Stepwise changes to a nanobody against an NFACT RNA-binding domain protein

The starting design was a 117-residue nanobody modelled against an NFACT RNA-binding domain-containing protein from a viral metagenome. Nothing here was measured; every structure and every outcome was computed. Residues are numbered sequentially along each chain, not by an antibody scheme.

Target sequence: MKTLYIDNYTYRIGANAKENDQLIESSDKLDTWFHLDDLPSCHGIINCPIDKLSKQIIYLCAINIKKNSKFKKICNVKVVYTQIENIKKTDKLGEVQLLKKCKTILV

Starting nanobody: QVQLVESGGGLVQAGGSLRLSCAASGITFRIDLMAWYRQDPGKQRALVARITRGGRAFYDDSVKGRFTISRDNAKNTVHLQMNSLKPEDTAVYYCNALMADIDKDYWGQGTQVTVSS

Modelled complex:
Amino acid sequence: MKTLYIDNYTYRIGANAKENDQLIESSDKLDTWFHLDDLPSCHGIINCPIDKLSKQIIYLCAINIKKNSKFKKICNVKVVYTQIENIKKTDKLGEVQLLKKCKTILV
Amino acid sequence: QVQLVESGGGLVQAGGSLRLSCAASGITFRIDLMAWYRQDPGKQRALVARITRGGRAFYDDSVKGRFTISRDNAKNTVHLQMNSLKPEDTAVYYCNALMADIDKDYWGQGTQVTVSS
């Protein structure tokens, strides 16, 4: 489990499927979740509602997901982000399903 | 031995259409990303379009709305539908496939696209 402190917020990144599940289960429904769009990725969660995040903080959260992925050298990778209430865990460890269309940022 | 083979290039008049195809063979690892690049003489290869296994596409701004990338995971093929072609689209087009699990990508030999006015 990797922890970053951004302003007054705590950003946590799961290191494996077990940590990703534990991180989601321990997070508030309004916390903001980050993941690579349709690519294998760790999960990042910041303890802040999405509408209170600045664009700079969103970028920092997104770039750290890419840097901790197998796609760190690829330009213009899309990162999806949404609040925990809009994701649902599947029966596969560390996997989630998006309940609605989510916001994205290129990094 | 992994091989990528492009086809579908050629000469076409401005405003016309072409469909590029690329078939990958010898695949032993998952292909995470398939892409089309272009190369102009004396320049580095530039990304035109990229697609994930689930169909999420990214396009260079110059081709957005005119080109459509697609892939068939069962056949390990990727296609580029090129519509409303312009003389500026003239280049050699290369297929690329990335296998992230082994940190390796592969390139085809390229197919020439020439758009006349």

The nanobody sat mainly on two target loops, one around D37 to L39 and the other running from K70 through N76. Its CDR2 met the first loop through T52, G54 and R56, and reached the end of the second through R50 and F58. Binder L33 in CDR1 and L98 in CDR3 lay against the target's hydrophobic F71 and I74, with binder D32, A100 and D101 nearby. Each step below changed one binder residue in the template, meaning the best design up to that point.

The first step was D101W in CDR3, where the aspartate formed a salt bridge with target K70. The predicted verdict was that binding worsened greatly. The variant could not be placed reliably on the target, so its contacts were unknown. Trading a charge partner for a bulky, neutral ring was a plausible cause.

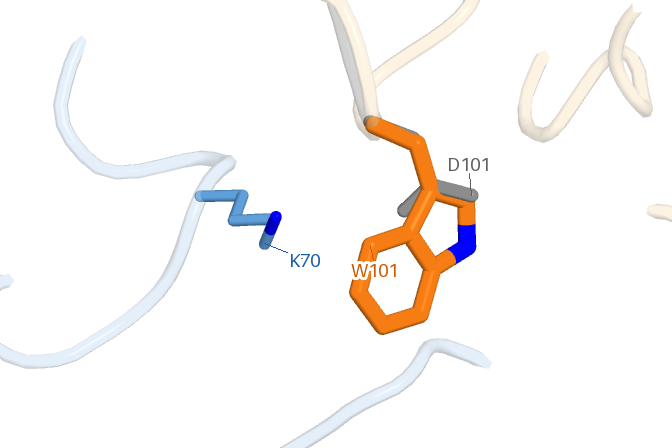
Binder change D101W near target K70, with the old side chain in gray, the new one in orange and the target in blue. Each close-up shows one of several predicted models, with close polar atoms joined by dashes; the text goes by what most predictions agree on, which may be fewer bonds.

Next came T52S in CDR2. The threonine hydrogen-bonded to target D38 and rested against both D38 and L39. With this change, predicted affinity fell. Serine kept the hydrogen bond and the packing with D38 but no longer reached L39, which suggested that threonine's methyl group made a useful nonpolar contact.

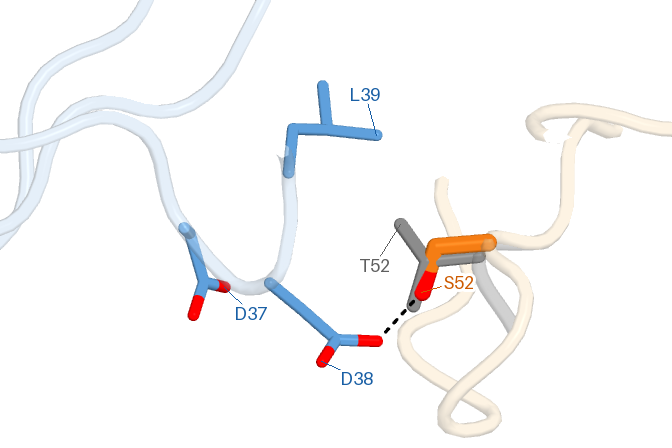
T52S in the binder, with target D37, D38 and L39.

T52W put the largest side chain in place of that same threonine beside target D38 and L39. Its effect on modelled binding was strongly unfavorable. No trustworthy arrangement of the complex emerged. Tryptophan lacks the hydroxyl that bonded to D38, and it was probably too large for the space.

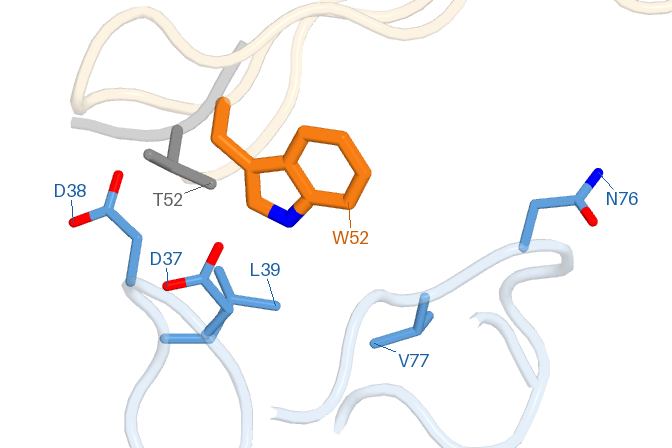
T52W in the binder, with target D37, D38, L39, N76 and V77.

T52L exchanged the threonine, with its bond to target D38 and its contact with L39, for a purely hydrophobic residue. This mutant was expected to bind far less avidly than the template, and its position on the target was uncertain. Nonpolar bulk apparently could not stand in for a small hydroxyl-bearing side chain, and T52 stayed.

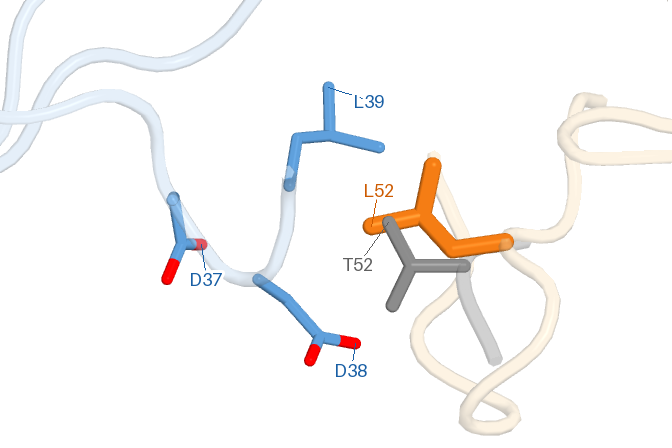
T52L in the binder, beside target D37, D38 and L39.

D101Y returned to the CDR3 aspartate that paired with target K70. Binding was predicted to worsen. The tyrosine found no consistent partner on the target, although binder D32 picked up a contact with target P40. Both aromatic replacements had removed the negative charge, so the lost salt bridge was the likeliest shared cost.

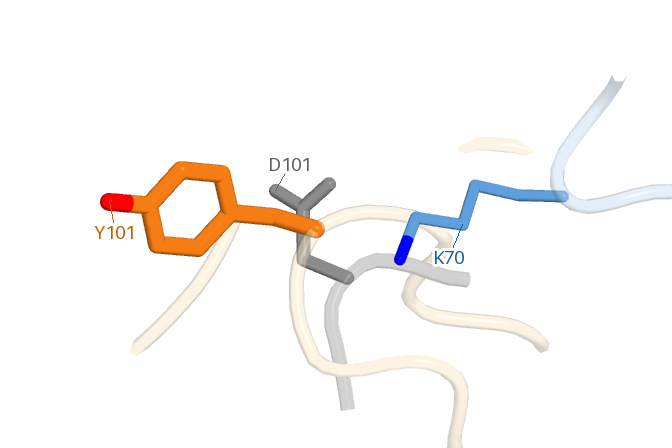
D101Y in the binder, with target K70.

G54E added a side chain to a CDR2 glycine whose backbone hydrogen-bonded to target D38. Computed affinity dropped sharply, and the model gave no dependable picture of the interface. A glutamate here could have been repelled by D38, or the loop may have needed a backbone shape that glycine adopts most easily.

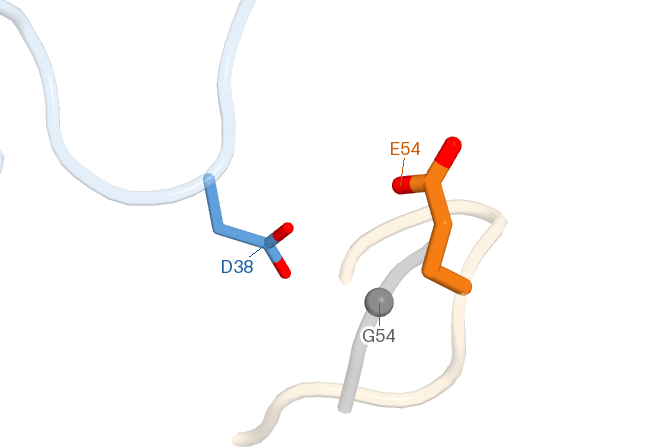
G54E in the binder, with target D38.

A100L enlarged a CDR3 alanine that nestled against target K70 and F71. The computed call was strongly unfavorable. With no credible bound structure to inspect, the reason could only be inferred: the alanine's methyl group may already have filled the available room.

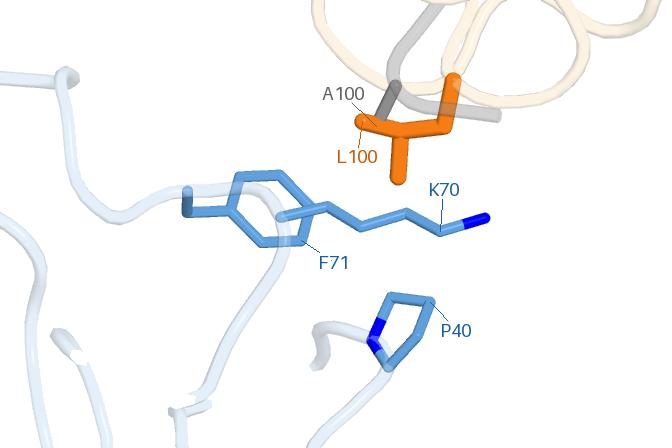
A100L in the binder, with target P40, K70 and F71.

D32K reversed the charge of a CDR1 residue that leaned on target F71. The mutant was predicted to hold the target much more weakly than the template, which was still the starting design. Its placement was unreliable. A long, positive side chain may have been unwelcome so near target K70.

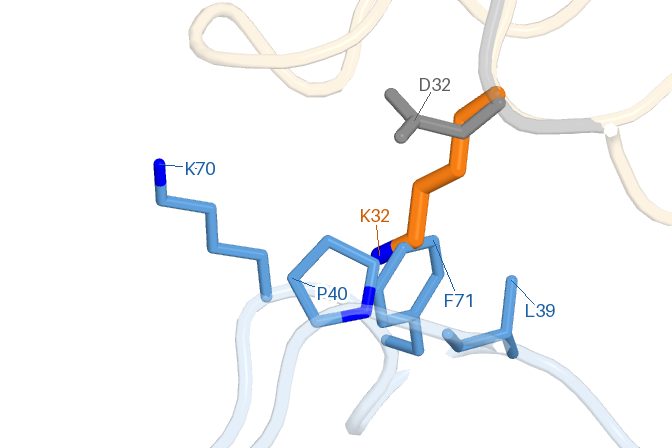
The D32K variant laid onto the template's pose, with target L39, P40, K70 and F71.

R56S shortened a CDR2 arginine that lay along target D37 and D38 and formed a salt bridge with D37. The predicted verdict was improved binding. Serine hydrogen-bonded to D37, and the backbone of neighboring binder A57 gained a hydrogen bond to target K78. The smaller residue may have let the loop settle more comfortably while still giving D37 a polar partner, and it removed a positive charge from the vicinity of K78. A salt bridge in a model was thus no guarantee that its residue was the best choice. R56S was carried forward as the new template.

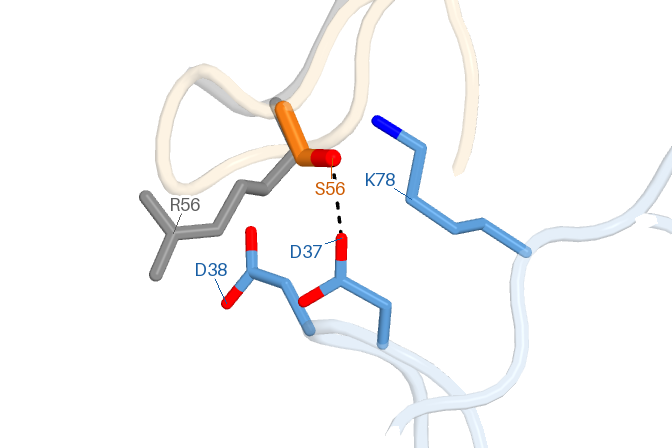
R56S in the binder, with target D37, D38 and K78.

On that template, R50N replaced the CDR2 arginine that hydrogen-bonded to the backbone of target C75 and N76. Modelled affinity declined. Asparagine only grazed target I74, and the contacts around it shifted. Binder L33 moved from target L39 to I74, binder D32 met target P40, and binder D103 came against target K70 while D101 lost its salt bridge there. Asparagine was probably too short to reach the backbone groups that arginine had held, so R50 was retained.

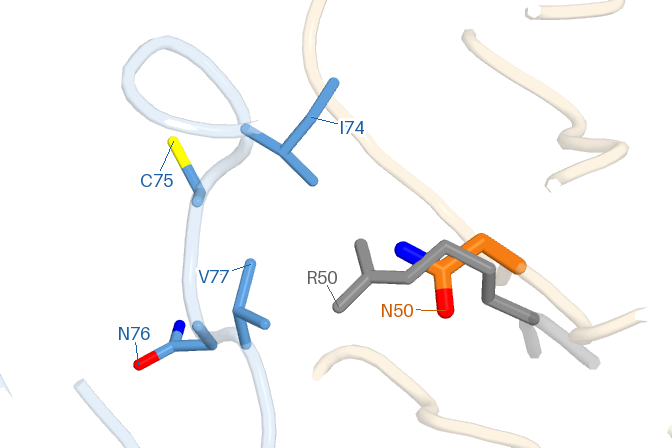
R50N in the binder, with target I74, C75, N76 and V77.

D103Q neutralized a CDR3 aspartate that only brushed target K73. Its effect on predicted binding was roughly neutral. Glutamine hydrogen-bonded to the backbone of target K70, while the bond between binder A57 and target K78 disappeared. The gain and the loss may have offset each other, and the change was not kept.

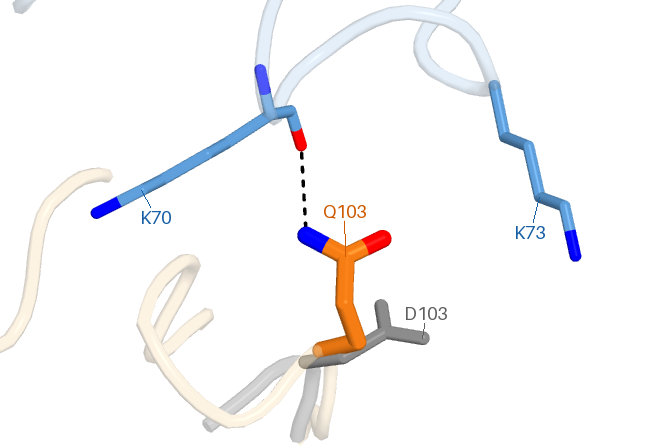
D103Q in the binder, with target K70 and K73.

G54D placed a shorter acid at the glycine whose backbone bonded to target D38. This mutant was expected to bind far less tightly than the template, and no convincing complex was found. The result echoed G54E. Because both replacements were acidic, they could not separate charge repulsion from a need for glycine itself.

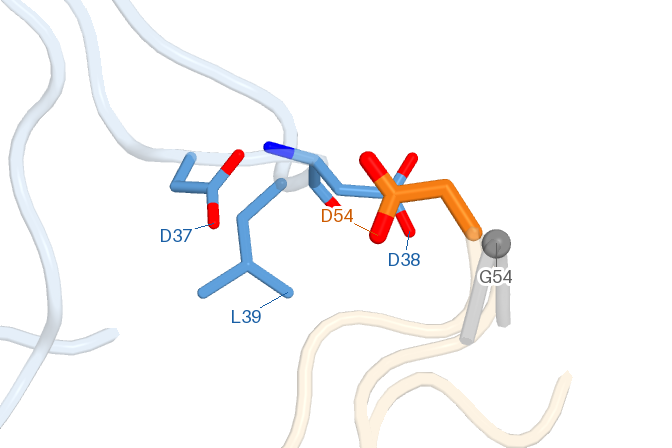
The G54D variant laid onto the template's pose, with target D37, D38 and L39.

L33R changed the CDR1 leucine that sat against target L39 and F71. In the prediction, binding worsened severely, and the nanobody had no well-defined position on the target. Burying a charged group among these hydrophobic side chains would probably have cost it its surrounding water with little in return.

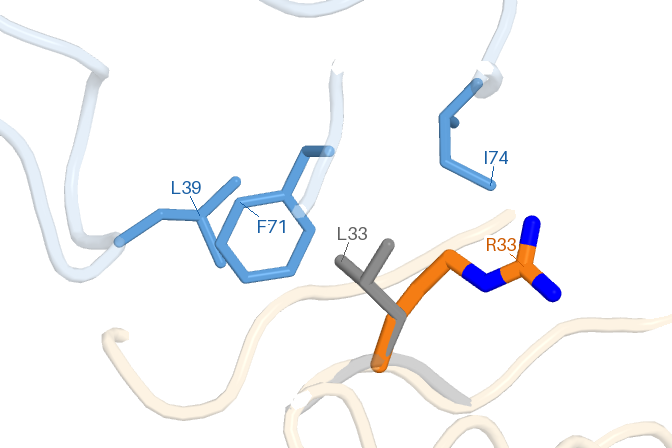
The L33R variant laid onto the template's pose, with target L39, F71 and I74.

T52N put a polar amide where threonine bonded to target D38 and touched L39. Predicted affinity fell steeply, leaving no interface reliable enough to read. Asparagine can donate hydrogen bonds, so polarity alone seemed insufficient. Taken with the serine, leucine and tryptophan variants, this pointed to a need for threonine's compact pairing of a hydroxyl and a methyl group.

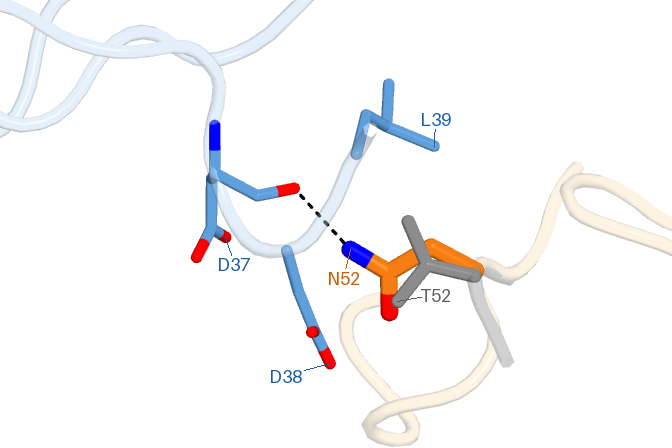
T52N in the binder, with target D37, D38 and L39.

F58Y added a hydroxyl to the CDR2 ring that rested on target N76 and L106. The computed call was about neutral. Tyrosine lay against the same residues, which suggested that the ring did the work and the hydroxyl added little. The template kept its phenylalanine.

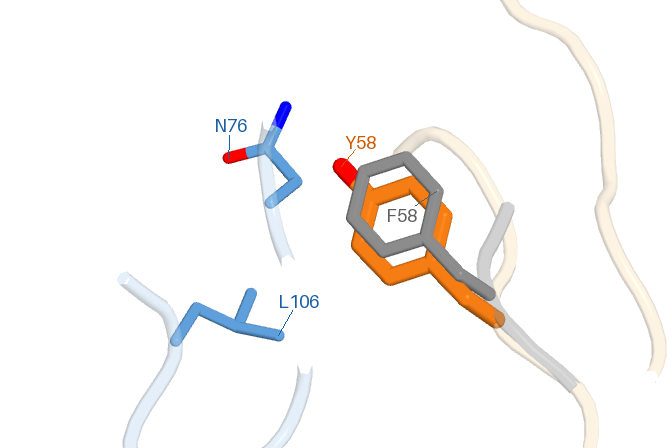
F58Y in the binder, with target N76 and L106.

L98F introduced an aromatic ring at the CDR3 leucine that contacted target F71 and I74. The mutant was predicted to bind more avidly than the template. Phenylalanine kept both partners, and binder L33 gained a contact with I74, although the bond from binder A57 to target K78 was lost. The larger, flatter side chain probably covered this hydrophobic patch more fully, perhaps helped by ring contact with F71. L98F was kept.

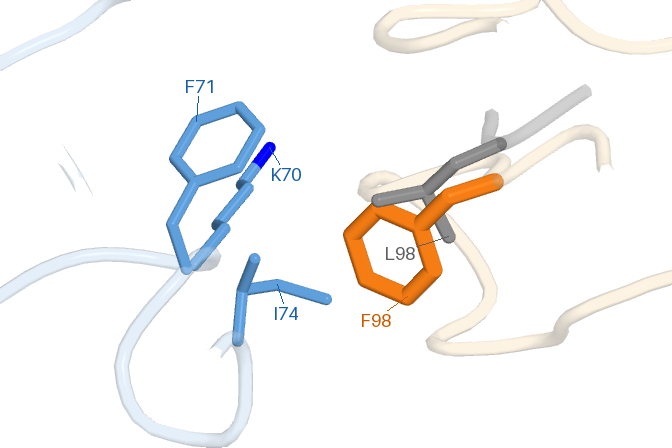
L98F in the binder, with target K70, F71 and I74.

The best design overall was R56S/L98F. It was predicted to bind far better than the starting design, with moderate confidence in the modelled interface. In that model, binder S56 also rested against target D38, and the unchanged binder D103 formed a salt bridge with target K73.

Final nanobody: QVQLVESGGGLVQAGGSLRLSCAASGITFRIDLMAWYRQDPGKQRALVARITRGGSAFYDDSVKGRFTISRDNAKNTVHLQMNSLKPEDTAVYYCNAFMADIDKDYWGQGTQVTVSS

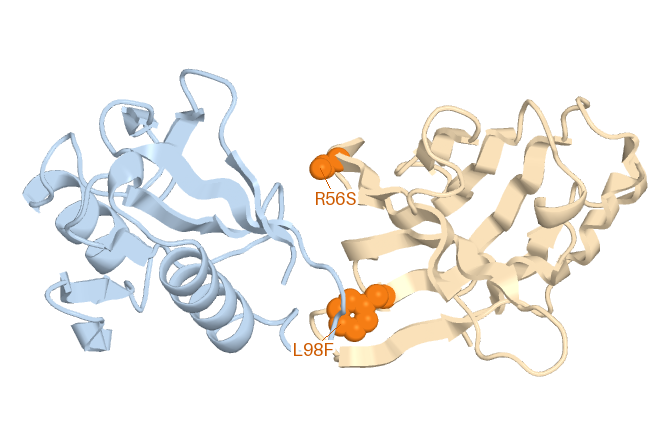
The whole final complex, with the target in pale blue, the binder in pale orange and binder S56 and F98 as orange spheres.

The predictions favored a binder that covered target F71 and I74 with hydrophobic side chains: leucine at binder position 33, phenylalanine at 98 and a small alanine at 100 beside F71. At the acidic target loop around D37 and D38, they favored compact hydrogen-bonding residues, namely threonine at 52, glycine at 54 bonding through its backbone, and serine over arginine at 56. The rest of the interface relied on a long arginine at 50 to reach the target backbone at C75 and N76, phenylalanine or tyrosine at 58 against target N76 and L106, and aspartate at 101 opposite target K70. Position 103 accepted either aspartate or glutamine.

The predictions argued against lysine at binder position 32, arginine at 33, an acid at 54, a shortened side chain at 50, an aromatic residue at 101 and every replacement tried at 52. Added bulk was favored at 98, on the hydrophobic patch, but was costly at 52, 54 and 100, where small residues already lay close to the target.